Student: The target is a glyoxalase from Psychroflexus, and the binder is a 79-residue minibinder.

Target sequence: MKTRDEDIISIRVEIPNAKVSSLTLSLESFQNSTLRPIAKFQNDILLSIFENYIIRYKNAFHKLGHEEKLKYIENTVKKDSKFKNLIRGIFMGHFTIEEYKFYIENASEINKRIINLTKERLQTEIHYFEKQSAQNSSELKTP

Starting design: GLSKKERIELLNELIYIVDKMMKLALKFYSYLIEQAEKFGKESGNEEEEKKIQDDITSYHQSAKRRFEAVEDTLIALLQ

A model of the two together, with the target as the first chain:
């Protein structure tokens, strides 16, 4: 039976020759070796979480212009405590034990990087949420 | 050549550069979308506005996929 750490690594990376023996030497290495692969693996759930956030706040996001939407995403990810805690939990749930030990020694800086990576990912996928607006309008309208 | 530490530092620098390029691509995308929205409101031609926005979005998605592929390769080399 594979260990949890081995299972986590195997599902996170589909890139050839990814091995557990990789060493994390710095915050930059940790971001690139651990956080970015997790963000990529969790892309769809991150999008779905923000999609639900928009709905919970009565679709106010969809009334904004493009630049205002980008700012709305940034404010949500950086300032909404419940949203931030959920995102951090999603990342932490995918750390190996060794990654978690490194995380707790560097939590303030790694939390900032998690939040920034999530913000950037949601902003770069903004077309996804604009597509949601079109679908919601079509589904809600009746003759 | 390069020591293991020097290779890791180089790869992290290259990943940083690719990340900056993707941020710039997003800024270009955002600017073009805003110009298309402004044109559509001023002209009243909603069909042409949508066609332009779809083209801009398609181009952006293609560029994003290419940058992500490069980034993924660099991350794999870091492992």

How does this design sit on the target?

Tutor: It lays two helices against it. Along helix 1, binder Asn12 hydrogen-bonds to target Ser29 and Asn32, while binder Asp19 and Lys23 form salt bridges with target Arg36 and Glu120, respectively. Binder Leu26 rests on target Gln123 and Thr124, and the next turns meet target His66 and Glu67. Helix 2 runs from target His127 past Glu125 to Arg36 and Lys40. All structures and binding effects here are computed predictions, not experimental findings.

Student: Each round edits the best design so far, the parent. What does Leu78→Phe do, at the end of helix 2?

Tutor: It underperforms in silico. Leucine lies against target Asn32 and Ser33, whereas phenylalanine finds no lasting contact, so the rigid ring probably fits that surface poorly. Leu78 stays.

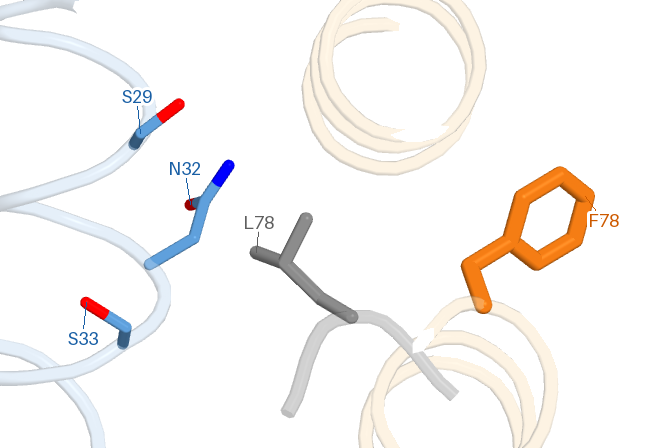
Leu78→Phe beside target Ser29, Asn32 and Ser33, with the old side chain gray, the new one orange and target residues blue. Dashes in these pictures mark polar contacts in a single prediction; the discussion ignores those that don't recur across predictions.

Student: What about Lys23→Tyr in helix 1 together with Lys64→Gln in helix 2?

Tutor: Predicted affinity falls sharply, and both edits are dropped. In the parent, these lysines pair with target Glu120 and Glu125, and binder Lys64 also leans on target Thr124. With neutral replacements, the binder cannot be placed reliably. The lost salt bridges are a likely cause, though neither edit can be blamed individually.

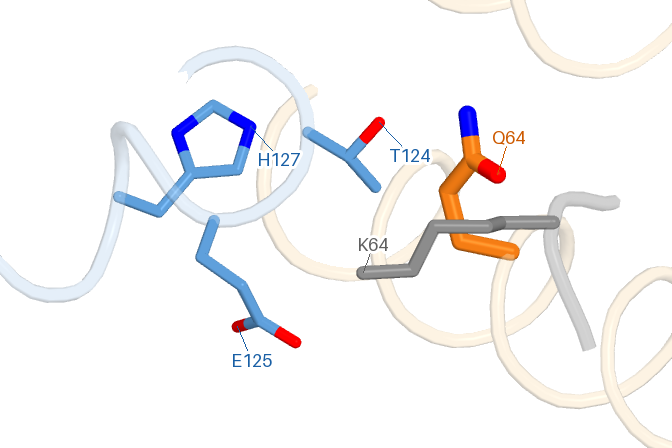
Lys64→Gln with target Thr124, Glu125 and His127.

Student: And Asn12→Gln in helix 1 with Glu71→Asp in helix 2?

Tutor: The modelled interface deteriorates badly, so the parent stands. Binder Asn12 has its hydrogen bonds in the parent, and binder Glu71 bridges to target Arg36, but the variant has no dependable binding position. Each edit keeps its functional group while changing length by one carbon. That suggests reach matters at one or both sites.

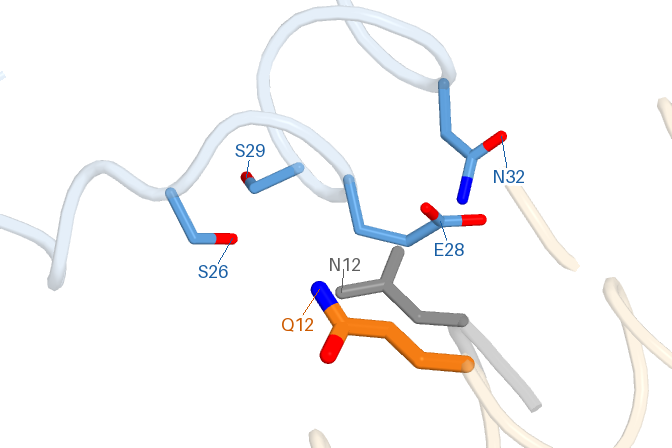
Asn12→Gln among target Ser26, Glu28, Ser29 and Asn32.

Student: How does Ser30→Ala fare, in helix 1?

Tutor: Predicted affinity falls. Alanine still touches target His66, but lacks the hydroxyl with which serine hydrogen-bonds to it. Binder Glu34 also loses its packing against target Glu67. Simple contact seems a poor substitute for the hydrogen bond, and serine is kept.

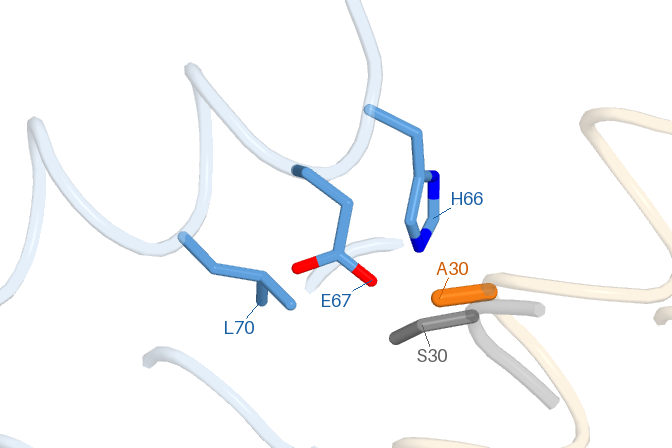
Ser30→Ala near target His66, Glu67 and Leu70.

Student: A turn further along, what happens with Glu34→Pro?

Tutor: It performs about like the parent in silico and is not adopted. Glutamate lies against target Glu67, an acid beside an acid, while proline only grazes target His66. Elsewhere, binder Tyr29 and His60 gain hydrogen bonds to the target. Those gains and the relief from repulsion may be offset by lost packing and proline's tendency to disturb helices.

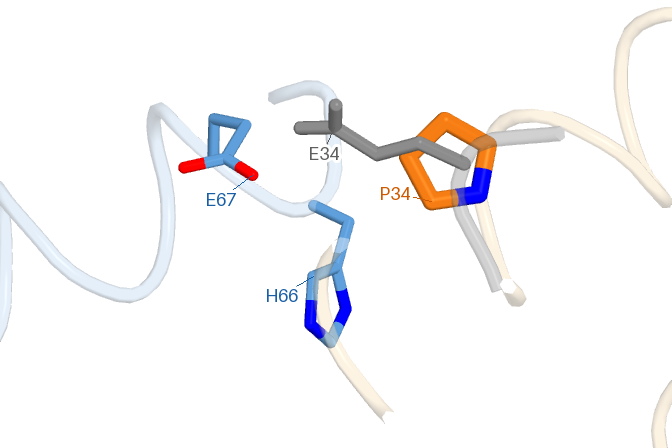
Glu34→Pro with target His66 and Glu67.

Student: What comes of Leu26→Tyr, in the middle of helix 1?

Tutor: Predicted affinity is essentially unchanged, so leucine remains. Tyrosine keeps the contacts with target Gln123 and Thr124, reaches target Leu70 and hydrogen-bonds to the backbone of Gln123. However, binder Ile15, Lys23 and Tyr29 lose packing against target Arg36, Glu120 and His66, respectively. The gains and costs appear to cancel.

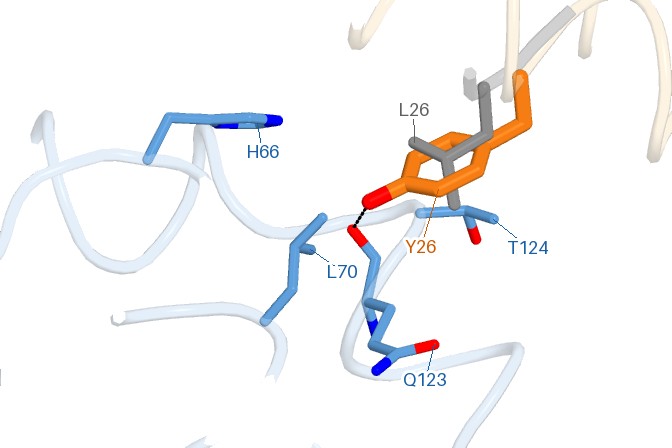
Leu26→Tyr facing target His66, Leu70, Gln123 and Thr124.

Student: And Asp19→Phe, on the same helix?

Tutor: This variant underperforms in silico and is set aside. Aspartate forms a salt bridge with target Arg36, despite also sitting near the negative charge of target Glu120. With phenylalanine, the binder's placement becomes uncertain. Presumably the bridge is worth more than the repulsion costs, or the ring is too bulky for this charged patch.

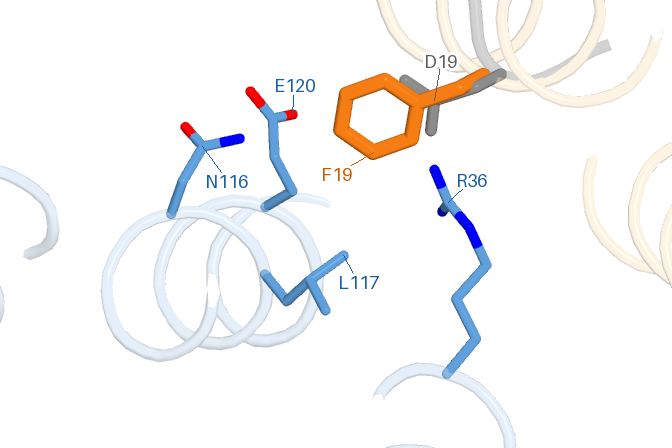
Asp19→Phe beside target Arg36, Asn116, Leu117 and Glu120.

Student: What does Tyr16→Gln do, one turn earlier?

Tutor: The modelled interface holds about level, and the parent is retained. Tyrosine just brushes target Glu28, and glutamine has no consistent partner. The position seems to contribute little.

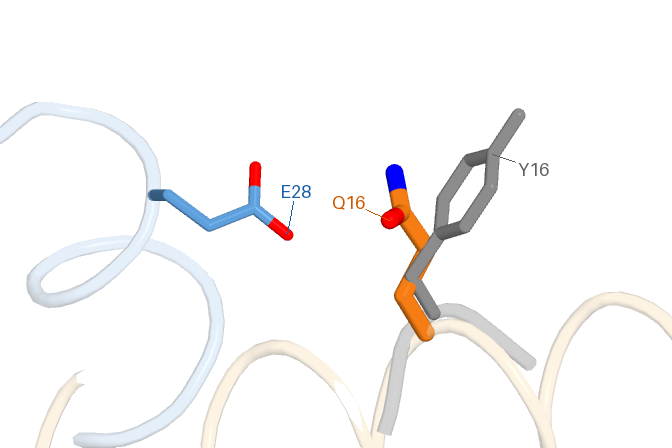
Tyr16→Gln with target Glu28.

Student: Back at binder position 26, how about Leu26→Phe?

Tutor: Predicted affinity rises greatly, and this becomes the parent. Phenylalanine covers target Gln123 and Thr124 as leucine does, and extends to target Leu70, a natural partner for a nonpolar ring. Binder Ile15, Lys23 and Tyr29 lose the same packing as in the tyrosine round.

Student: Tyrosine reaches target Leu70 too. Why the difference?

Tutor: The contacts alone don't explain it. One possibility is that pulling tyrosine's hydroxyl out of water costs more than its hydrogen bond repays, while phenylalanine offers the ring without that cost.

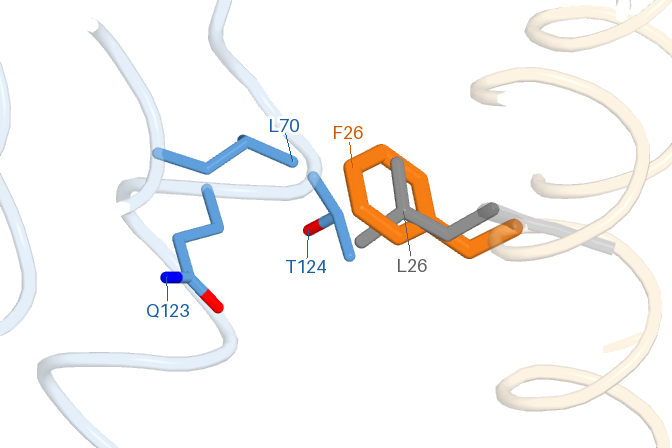
Leu26→Phe facing target Leu70, Gln123 and Thr124.

Student: On that parent, what follows from Ile15→Tyr in helix 1?

Tutor: The modelled interface deteriorates. Isoleucine touches target Asn32, and tyrosine adds target Arg36, but the binder shifts. Its Asn12 loses contact with target Glu28 and the hydrogen bond to target Ser29, and its Glu71 loses the salt bridge to Arg36. The larger side chain apparently gains contact at its neighbours' expense, so isoleucine stays.

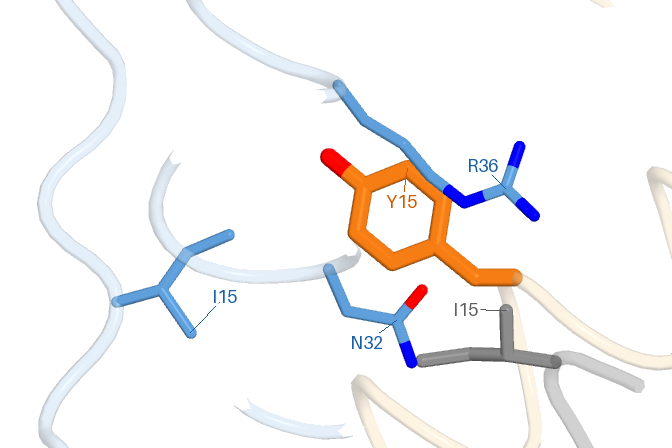
Binder Ile15→Tyr with the target's own Ile15, Asn32 and Arg36.

Student: And Ile33→Leu, further along that helix?

Tutor: It underperforms the parent in silico and is discarded. Isoleucine sits against target His66, which leucine scarcely reaches, and binder Glu34 and Glu37 lose their contacts with that histidine too. Since the two side chains are isomers, the position of the branch probably determines the fit.

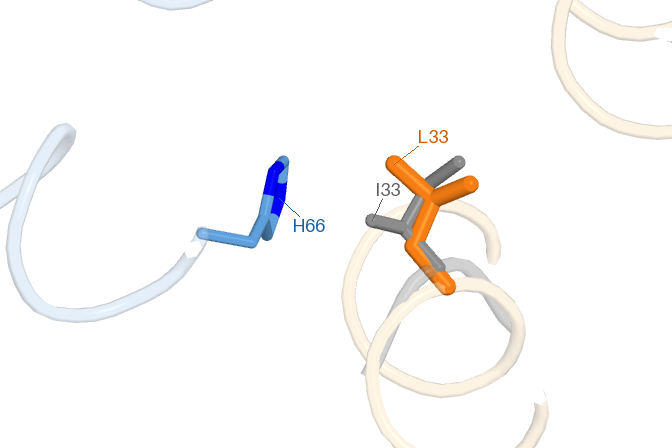
Ile33→Leu next to target His66.

Student: Next door, what is the effect of Glu34→Val?

Tutor: The modelled interface improves, and valine is carried forward. In this parent, glutamate touches target His66 with its charge close to target Glu67. Valine nestles against both, and binder Ile15 regains its contact with target Arg36. Proline also removes the charge, without benefit on the earlier parent, so the gain plausibly requires good packing as well as relief from repulsion.

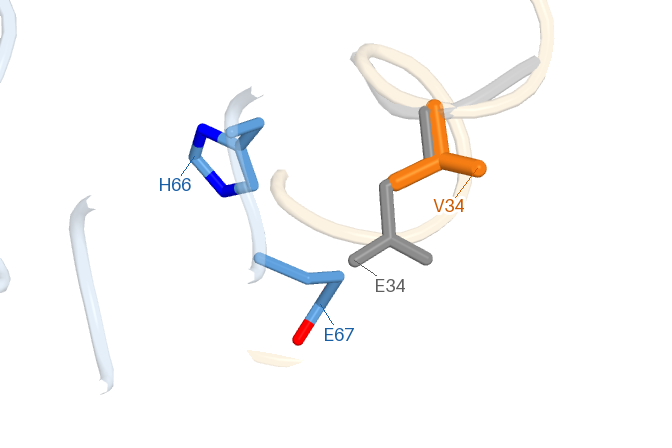
Glu34→Val beside target His66 and Glu67.

Student: What about Asn12→Asp, early in helix 1?

Tutor: Predicted affinity hardly moves, so asparagine is retained. Aspartate keeps the hydrogen bond to target Asn32, merely touches target Ser29 and no longer rests on target Glu28. A polar side chain of the same length seems to be tolerated, even with a charge.

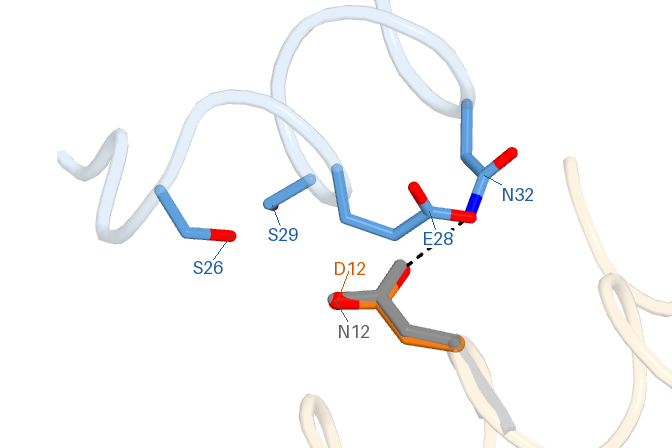
Asn12→Asp among target Ser26, Glu28, Ser29 and Asn32.

Student: How do His60→Trp and Gln61→Lys do together, in helix 2?

Tutor: The pair outperforms the parent in silico, and both edits are kept. Histidine only skims target Thr124, whereas tryptophan presses against it and hydrogen-bonds to its backbone. Lysine maintains glutamine's contact with target His127 but gives up the hydrogen bond. Binder Lys23 also regains packing against target Glu120. The larger ring is an appealing explanation, but neither edit appears alone, so the credit belongs to the pair.

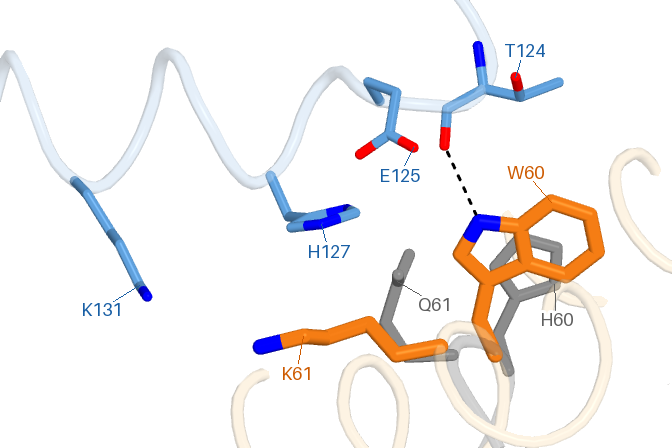
His60→Trp and Gln61→Lys with target Thr124, Glu125, His127 and Lys131.

Student: What happens with Phe26→Arg in helix 1 plus Glu68→Pro in helix 2?

Tutor: Predicted affinity falls, and neither is adopted. Arginine still meets target Gln123 and Thr124 but loses target Leu70. Proline makes no lasting contact, removing the salt bridge that binder Glu68 has with target Arg121 in this parent, and it may strain the helix. Either edit, or both, could be responsible.

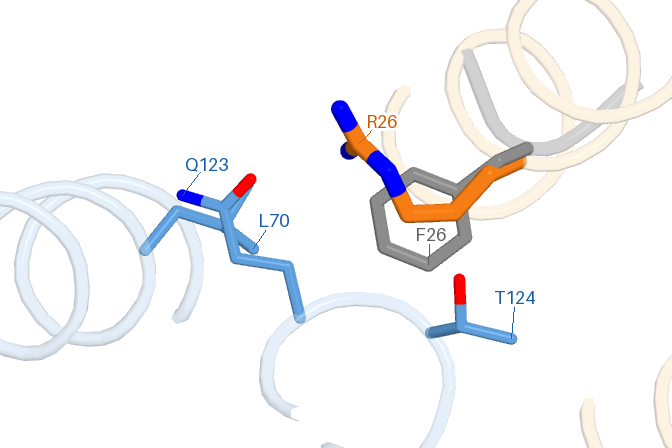
Phe26→Arg near target Leu70, Gln123 and Thr124.

Student: And Lys5→Glu, near the start of helix 1?

Tutor: It roughly matches the parent in silico, so lysine stays. Neither side chain engages the target consistently, which probably explains why reversing the charge matters so little.

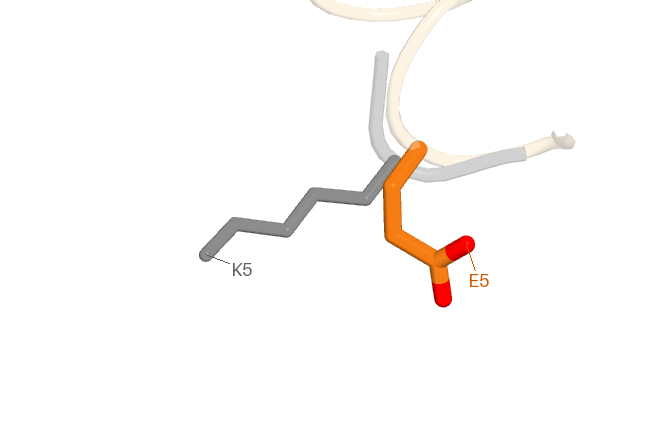
Lys5→Glu, with no target residue close enough to be drawn.

Student: Which design comes out best overall?

Tutor: The one carrying Leu26→Phe, Glu34→Val, His60→Trp and Gln61→Lys. It far outperforms the starting design in silico, and its interface is predicted with confidence.

Final design: GLSKKERIELLNELIYIVDKMMKLAFKFYSYLIVQAEKFGKESGNEEEEKKIQDDITSYWKSAKRRFEAVEDTLIALLQ

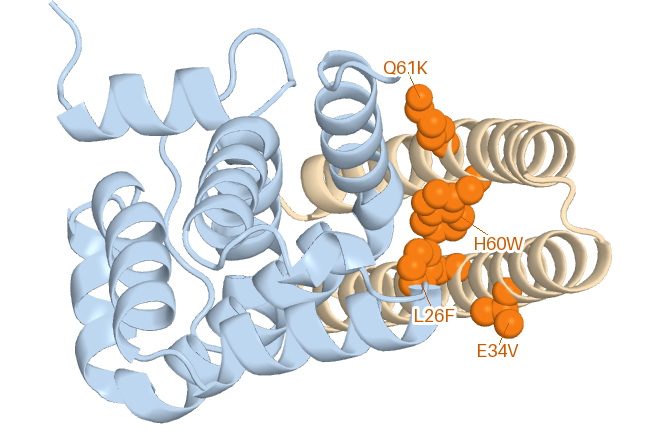
The whole final complex, with the target pale blue, the binder pale orange and the side chains that differ from the start as orange spheres.

Student: So what does this target want from a binder?

Tutor: The predictions favor phenylalanine at binder position 26 most clearly, spanning target Leu70, Gln123 and Thr124. Around target His66 and Glu67, they favor a binder with hydrogen-bonding serine at 30, isoleucine at 33 and uncharged valine at 34. Against target Thr124 and His127, they favor binder Trp60 and Lys61 as a pair.

They also favor preserving the polar framework, though some of that evidence comes from paired edits. This means a short polar side chain at binder position 12 for target Asn32, binder Asp19 and Glu71 for target Arg36, binder Lys23 and Lys64 for target Glu120 and Glu125, and binder Glu68 for target Arg121.

They argue against the aromatic replacements at binder positions 15, 19 and 78, and against giving up salt bridges. Even conservative swaps call for care, since a moved branch or an added hydroxyl can change predicted affinity.